Tuning an antibody against an Sm-like protein

The target is a putative snRNP Sm-like protein from the TACK group of archaea: MSEPATQQLMDSSFGKTVLLVLKGGKTIRGLLKNYDIYLNVVLENAEEVSQDGKSRDLGTIVVRGDNIVIVSPVAQG

The starting binder is an antibody Fv: VH: QVQLVQSGSELKKPGASVRISCKASGYTFTEHSTNWVRQAPGQGLEWMGWIFALLGRRTYAQAFTGRFVFSLDTSVNTAYLQINSLEAGDTAVYYCARDLKLHPMALGYWGQGTLVTVSS VL: QSALTQPPSASGSPGQSVTISCTGTSSNIGRYDLVSWYQQHPGSAPKLIIYEVSKRASGVPDRFSGSKSGNTASLTVSGLQAEDEADYYCSSAAPGQRLVFGGGTKLTVL

Structure prediction before any mutation:
Amino acid sequence: MSEPATQQLMDSSFGKTVLLVLKGGKTIRGLLKNYDIYLNVVLENAEEVSQDGKSRDLGTIVVRGDNIVIVSPVAQG
Amino acid sequence: QVQLVQSGSELKKPGASVRISCKASGYTFTEHSTNWVRQAPGQGLEWMGWIFALLGRRTYAQAFTGRFVFSLDTSVNTAYLQINSLEAGDTAVYYCARDLKLHPMALGYWGQGTLVTVSS
Amino acid sequence: QSALTQPPSASGSPGQSVTISCTGTSSNIGRYDLVSWYQQHPGSAPKLIIYEVSKRASGVPDRFSGSKSGNTASLTVSGLQAEDEADYYCSSAAPGQRLVFGGGTKLTVL
Repeated sequence: MSEPATQQLMDSSFGKTVLLVLKGGKTIRGLLKNYDIYLNVVLENAEEVSQDGKSRDLGTIVVRGDNIVIVSPVAQG
Repeated sequence: QVQLVQSGSELKKPGASVRISCKASGYTFTEHSTNWVRQAPGQGLEWMGWIFALLGRRTYAQAFTGRFVFSLDTSVNTAYLQINSLEAGDTAVYYCARDLKLHPMALGYWGQGTLVTVSS
Repeated sequence: QSALTQPPSASGSPGQSVTISCTGTSSNIGRYDLVSWYQQHPGSAPKLIIYEVSKRASGVPDRFSGSKSGNTASLTVSGLQAEDEADYYCSSAAPGQRLVFGGGTKLTVL
């Protein structure tokens, strides 16, 4: 089921850096510090990542679940 | 400097209630969970749960889903633990704790503890 | 009882090494790399010494080390000193953004 699989992905990503793609194409990276059943997330040390690879610091932010299109664990570099 | 300063010890009778405060300083209070940990005399640590202002969430360990209530007052950067209908088995030291930045579940900052004694 | 199993006691002589085990399940220690260790001296609050399995907290000597294999985490204290005599607790993340502790191990330095 989609909700259990989504919760499993969030649970497995807890405490790890994730990449979020938002509605409108904006990409944000940060440590997944907390999330709720509506998939609102708190990212710590968040950065907005632009198309050219540059980043802008956002600090600690909340991202509403209804704005998230993609959640991706960041591969270890 | 991150600090968590708890209210003083309490002596209570069975059936009473108690409210323990944990005043935070040195960080943005709403951006971090406050964890509560119990330690009965001579016993180990028990995680009771946490409360988190930014998402309005609180989570209780199963053993603490009844008489134990977490709350916050963000205007004074203070977390509270209320224990209702106190029993003799509630006699313990109660700690508040916060995780390290960027390292969830790593409880790097602790209050000094609050002893609650429940005695008839 | 405790979700994570530790031996109730451990001992060693000054200068020796001691390893304290912490056994959980595939749902906690086996699932997350969010294992911590705490030292507690009598009358004091617990002190974080190891987090994320093997990282030392600030100010903790390098004779403290942590590891895990499968569902078991380990704390090794080498070069034992008298001040290492304390209670030691492991903890792990668990599903649903929860935390579980081990039952504790009393370390005695003989």

Numbering runs sequentially along each chain. Antibody residues are marked VH or VL; all others are the target's. The structures and outcomes here are model predictions, untested by experiment.

The site centres on strand residues L31 through D36, N40, V42, E44 and V62. Around them lie helical D11, F14 and G15, and loop residues N45 and T60. The starting design is our first lead.

Q: What happens with VH F52Y, L55A and L102F plus VL G96R?

A: The variant ranks far worse, with no reliable binding pose. In the lead, VH F52 and L55 cover N34 and V42, VH L102 rests on L31, E44 and N45, and the VL G96 backbone hydrogen-bonds to D11. Any of these could be sensitive.

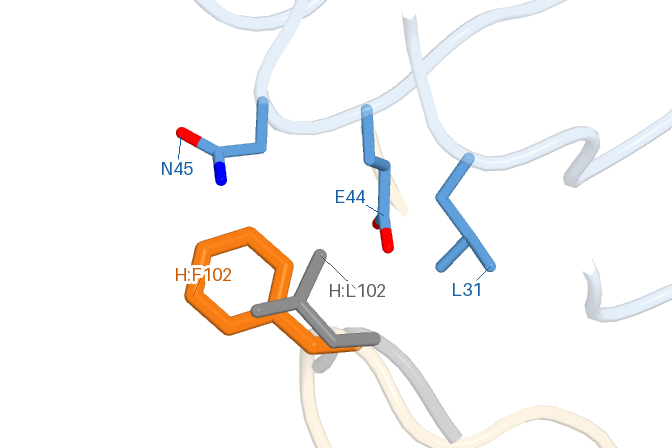
VH L102F beside L31, E44 and N45, with the old side chain gray, the new orange and the target blue. These views use one predicted model apiece and draw its polar contacts as dashes; the discussion ignores those that don't recur across predictions.

Q: How about VH L55Y with VL P95N?

A: Predicted binding is far worse, and the pose is uncertain. Tyrosine may fit poorly where leucine lies against N34, Y35 and V42, although VL P95, which only grazes D11, could matter for loop shape.

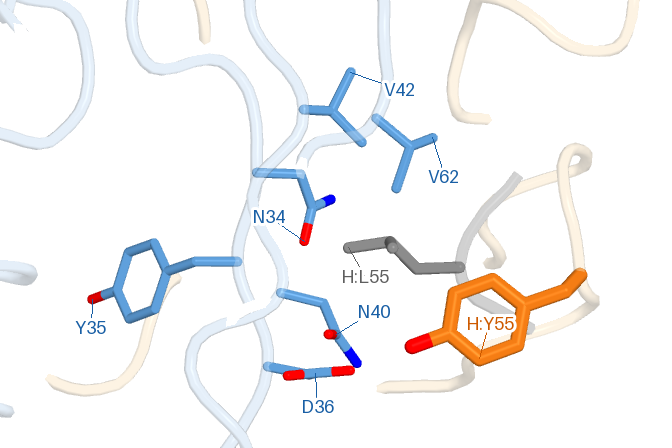
VH L55Y, overlaid on the earlier pose, near N34, Y35 and V42.

Q: What do VH F52Y, R57L, D99S and L102R do together?

A: They make a far poorer predicted binder with no convincing pose. Leucine cannot supply VH R57's hydrogen bonds to N34 and the Y35 backbone, nor serine VH D99's salt bridge to K33. The individual costs are unknown.

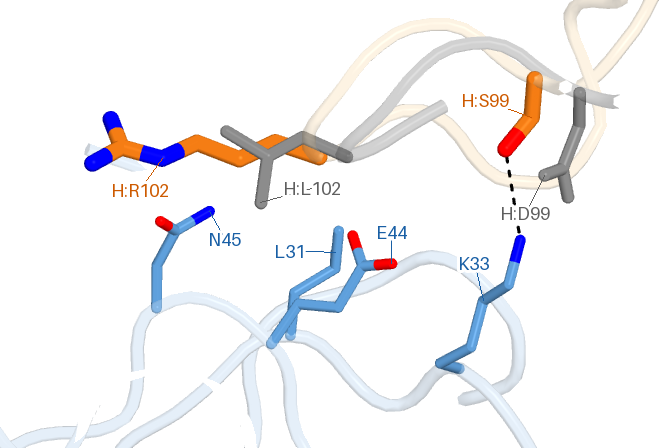
VH L102R and D99S with L31, K33, E44 and N45.

Q: And VH L102R paired with VH L55M?

A: This ranks worse. Methionine extends the CDR-H2 packing to D36 and N40. Arginine keeps the backbone hydrogen bond to E44 but forms no salt bridge with it and loses L31, while VH K101 slips off E44. Those losses may outweigh the gains.

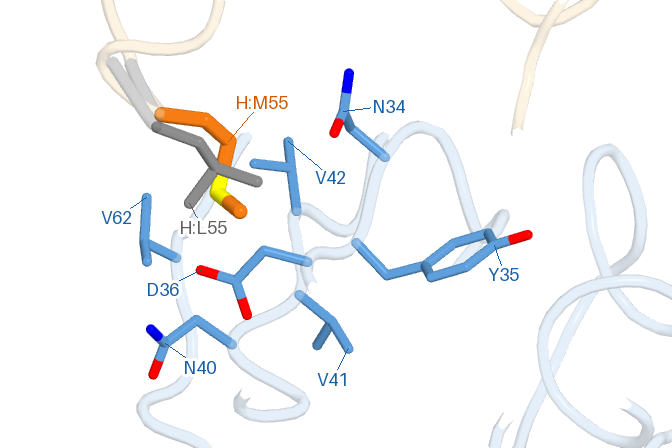
VH L55M near N34, Y35, D36, N40 and V42.

Q: What comes of VH E31R and L102I?

A: The pair is far inferior by the score, and no pose is dependable. Arginine replaces a glutamate hydrogen-bonded to T60 and might repel K33. Isoleucine branches closer to the backbone, which could disturb the fit at E44.

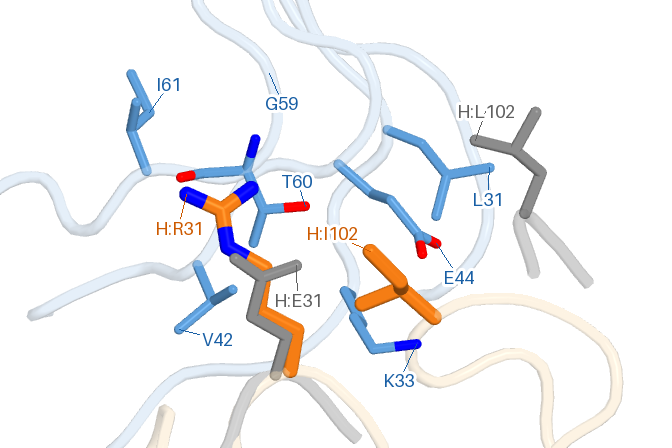
VH L102I and E31R, overlaid on the earlier pose, near L31, K33, E44 and T60.

Q: Suppose CDR-H3 takes VH K101G and L102G?

A: It is predicted to bind far worse. The backbone bond to E44 survives, but packing on L31, E44 and N45 largely disappears, and VH E31 trades its T60 hydrogen bond for a backbone bond to K33. Adjacent glycines probably also loosen the loop.

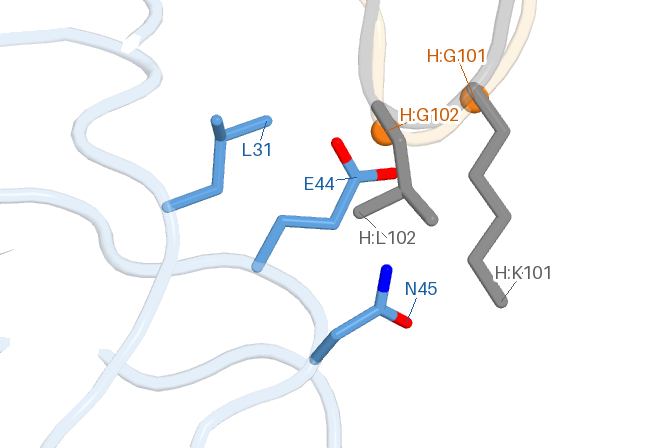
VH L102G and K101G beside L31, E44 and N45.

Q: What about VH E31F and D99E?

A: This is a better predicted binder and becomes the current lead. In CDR-H1, phenylalanine gives up the hydrogen bond to T60 but still packs there, perhaps suiting threonine's methyl group. In CDR-H3, the longer glutamate keeps the K33 salt bridge. Either could be responsible.

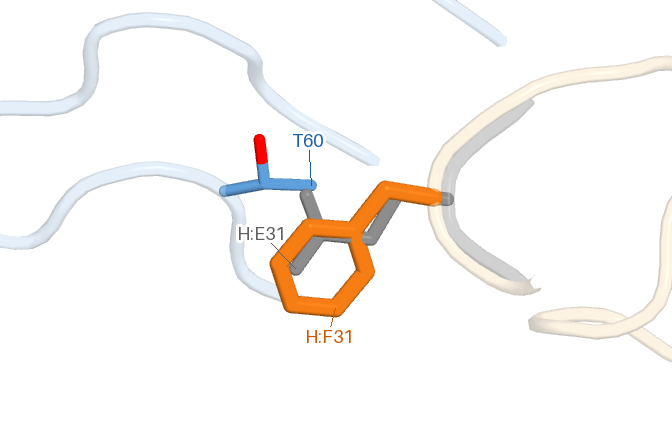
VH E31F next to T60.

Q: How do VH L54V and K101E fare?

A: They rank far worse. The shorter valine reaches V62 but no longer V42, and glutamate hardly meets E44, where lysine had packed. Thinner hydrophobic cover and like-charge repulsion are both plausible causes, despite new packing of VH H32 on K33.

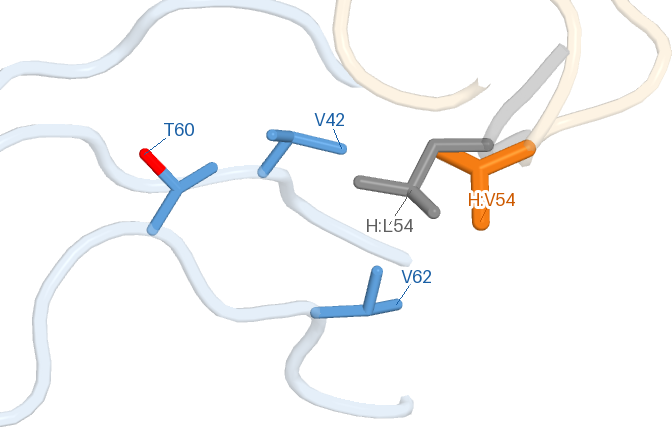
VH L54V with V42, T60 and V62.

Q: What follows from VH F31L and M105Q with VL L34F and P95A?

A: Predicted binding is far worse, without a trustworthy pose. Besides changing the residue on T60, this alters both VH M105 and VL L34, which pack on F14. Polar glutamine may suit that ring poorly.

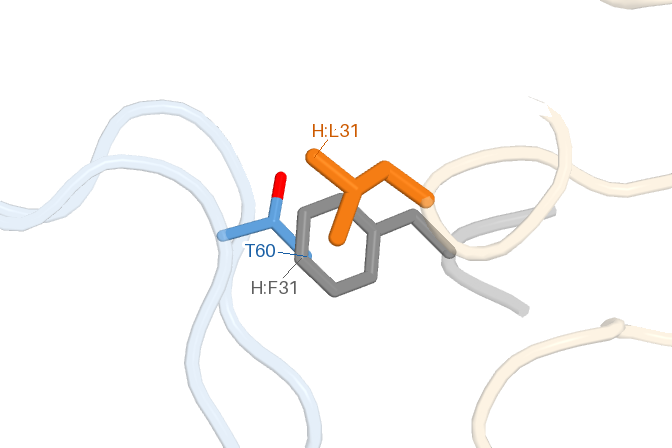
VH F31L next to T60.

Q: What if CDR-H2 carries VH W50N and R57F?

A: The result ranks far worse. Phenylalanine still touches D36 but cannot make arginine's hydrogen bonds to N34 and Y35. VH F52 and L55 also leave N34, and VH L54 leaves V42. VH W50 only brushed N34, but its bulk may have supported the loop.

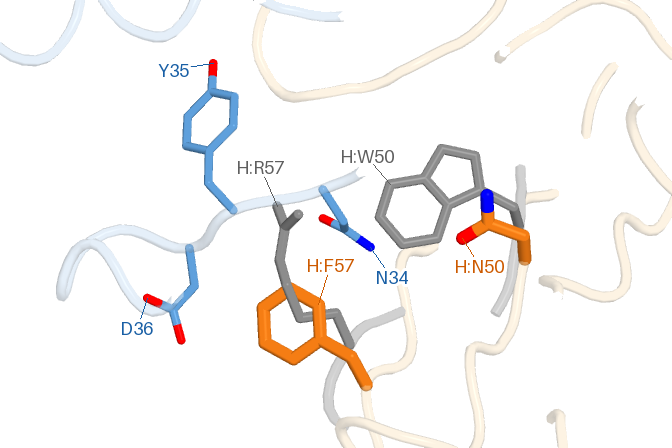
VH R57F and W50N near N34, Y35 and D36.

Q: And VH F52V with L55G?

A: The variant is a far poorer predicted binder, with no settled pose. Both side chains covered N34 and V42, so shrinking them probably leaves that surface bare.

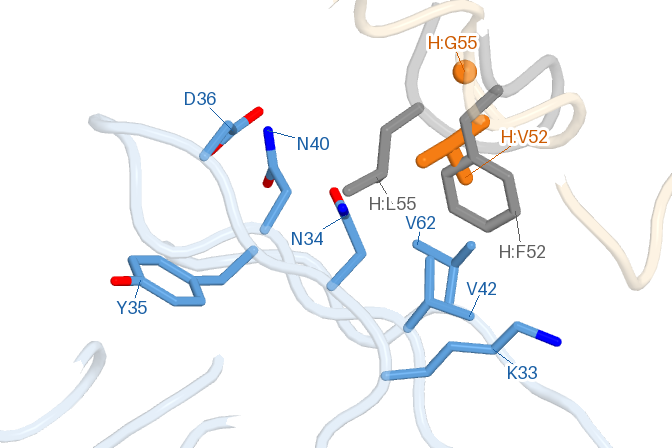
VH L55G and F52V around N34, Y35 and V42.

Q: What is the effect of VH S33H and VL P95I?

A: It ranks better, giving a new lead. Serine made no lasting contact, whereas histidine packs on K33 and hydrogen-bonds to N34. VH F31 adds a backbone bond to K33. VL I95 still only skims D11, so histidine is the likelier contributor. The gain comes even though VH L102 leaves L31 and VL R31 loses its D11 salt bridge.

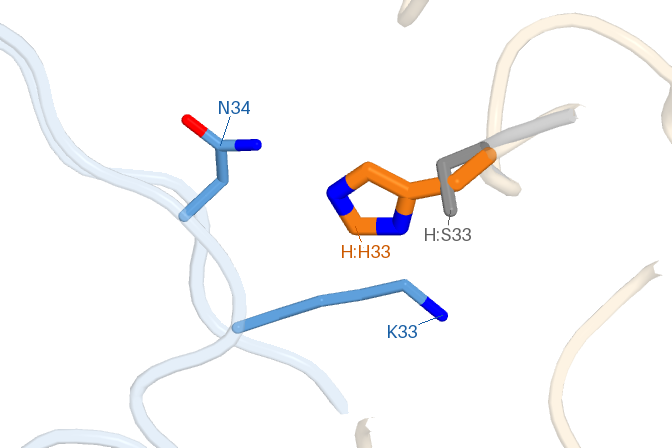
VH S33H beside K33 and N34.

Q: Where do VH F31M and W50L take the design?

A: It is predicted to bind far worse, and its placement is unclear. The ring on T60 goes, as does the tryptophan beside N34. Both variants replacing VH W50 do badly, hinting at a structural role, but neither isolates it.

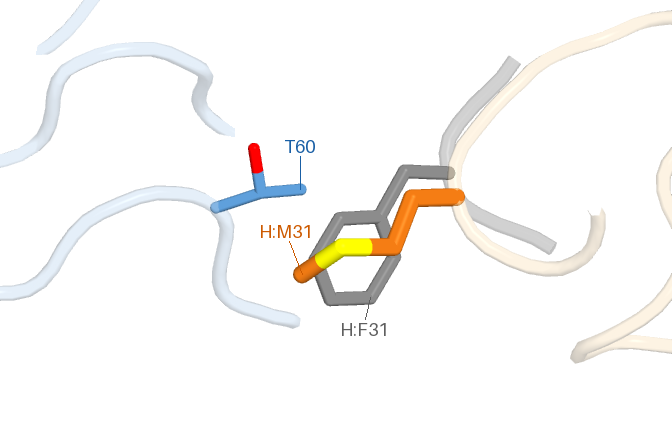
VH F31M, overlaid on the earlier pose, next to T60.

Q: How does VH R57K with L102D compare?

A: It is inferior by the score. Lysine preserves the bonds to N34 and Y35 but drops the D36 packing. Aspartate hydrogen-bonds to N45, yet replaces leucine's packing with a negative charge close to E44, a likely penalty.

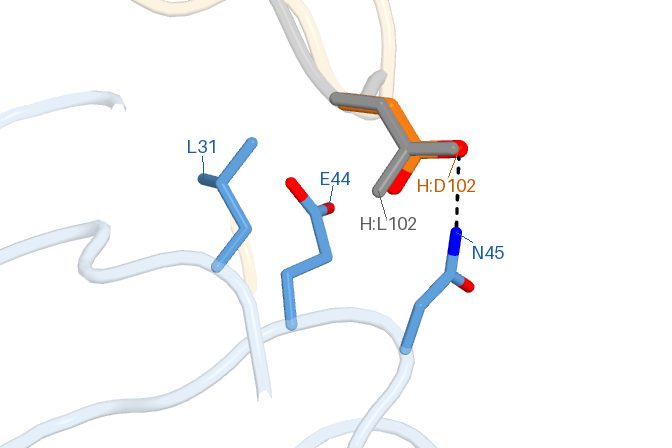
VH L102D with L31, E44 and N45.

Q: What do VH K101P and P104V plus VL L34H and I95G bring?

A: This variant is predicted to bind better and takes over as the current lead. Valine keeps F14 and G15 while swapping L31 for K33. Histidine exchanges packing on F14 for a hydrogen bond to its backbone and packing on G15. VH F52 and E99 now pack on K33, whose backbone-mediated bond passes from VH F31 to VH H103. VH P101 and VL G95 scarcely touch the target and may act through loop shape. Credit cannot be divided among the mutations.

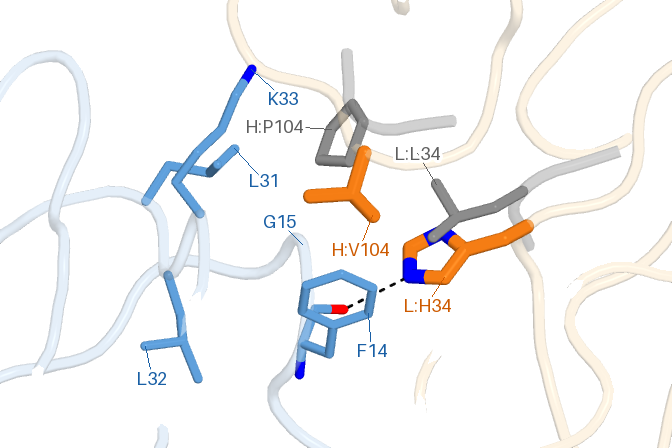
VH P104V and VL L34H near F14, G15, L31 and K33.

Q: What about VH L55F with VL Y32T?

A: It ranks worse. Phenylalanine spreads onto D36, N40 and V41, but VH L54 loses V42 and VH H32 its bond to K33. Threonine abandons tyrosine's hydrogen bond and packing on D11. A new salt bridge from VH R57 to D11 apparently does not compensate.

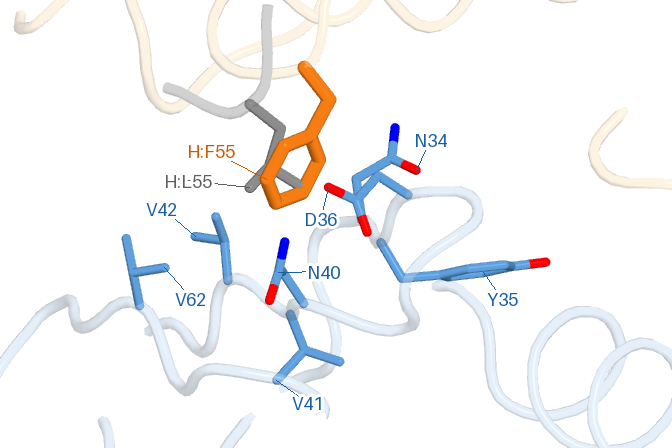
VH L55F among N34, Y35, D36, N40, V41 and V42.

The best design carries VH E31F, S33H, D99E, K101P and P104V with VL L34H and P95G. It ranks far better than the start and has a confidently predicted interface: VH: QVQLVQSGSELKKPGASVRISCKASGYTFTFHHTNWVRQAPGQGLEWMGWIFALLGRRTYAQAFTGRFVFSLDTSVNTAYLQINSLEAGDTAVYYCARELPLHVMALGYWGQGTLVTVSS VL: QSALTQPPSASGSPGQSVTISCTGTSSNIGRYDHVSWYQQHPGSAPKLIIYEVSKRASGVPDRFSGSKSGNTASLTVSGLQAEDEADYYCSSAAGGQRLVFGGGTKLTVL

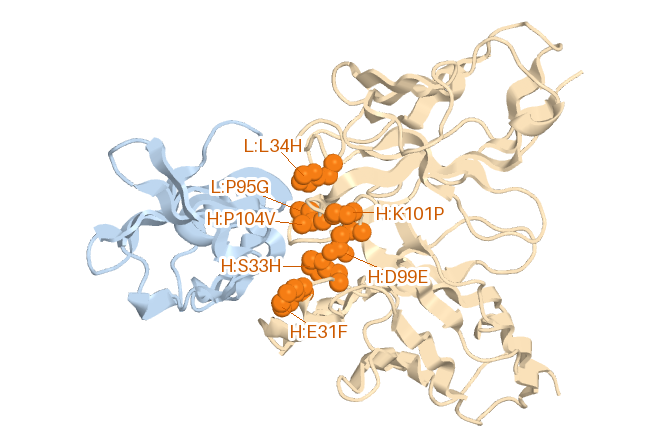
The final complex, target pale blue and binder pale orange, with side chains changed from the start as orange spheres.

So what does this target want? The predictions favor surrounding K33 and N34: an acid at VH 99 for the lysine's charge, histidines at VH 32 and 33 for hydrogen bonds, and arginine at VH 57 reaching N34 and the Y35 backbone. They favor hydrophobic cover nearby, with VH F52, L54 and L55 over V42, VH F31 on T60, VH L102 against E44 and N45, and VH V104 and M105 on F14. VL H34 supplies a bond to the F14 backbone, and VL Y32 holds D11.

The models argue against acids beside E44, shrinking the CDR-H2 hydrophobics and removing the hydrogen bonds of VH 57. Every variant replacing VH L55 or L102 ranks lower, even when it adds contacts. Since mutations always come in groups here, these preferences remain inferences.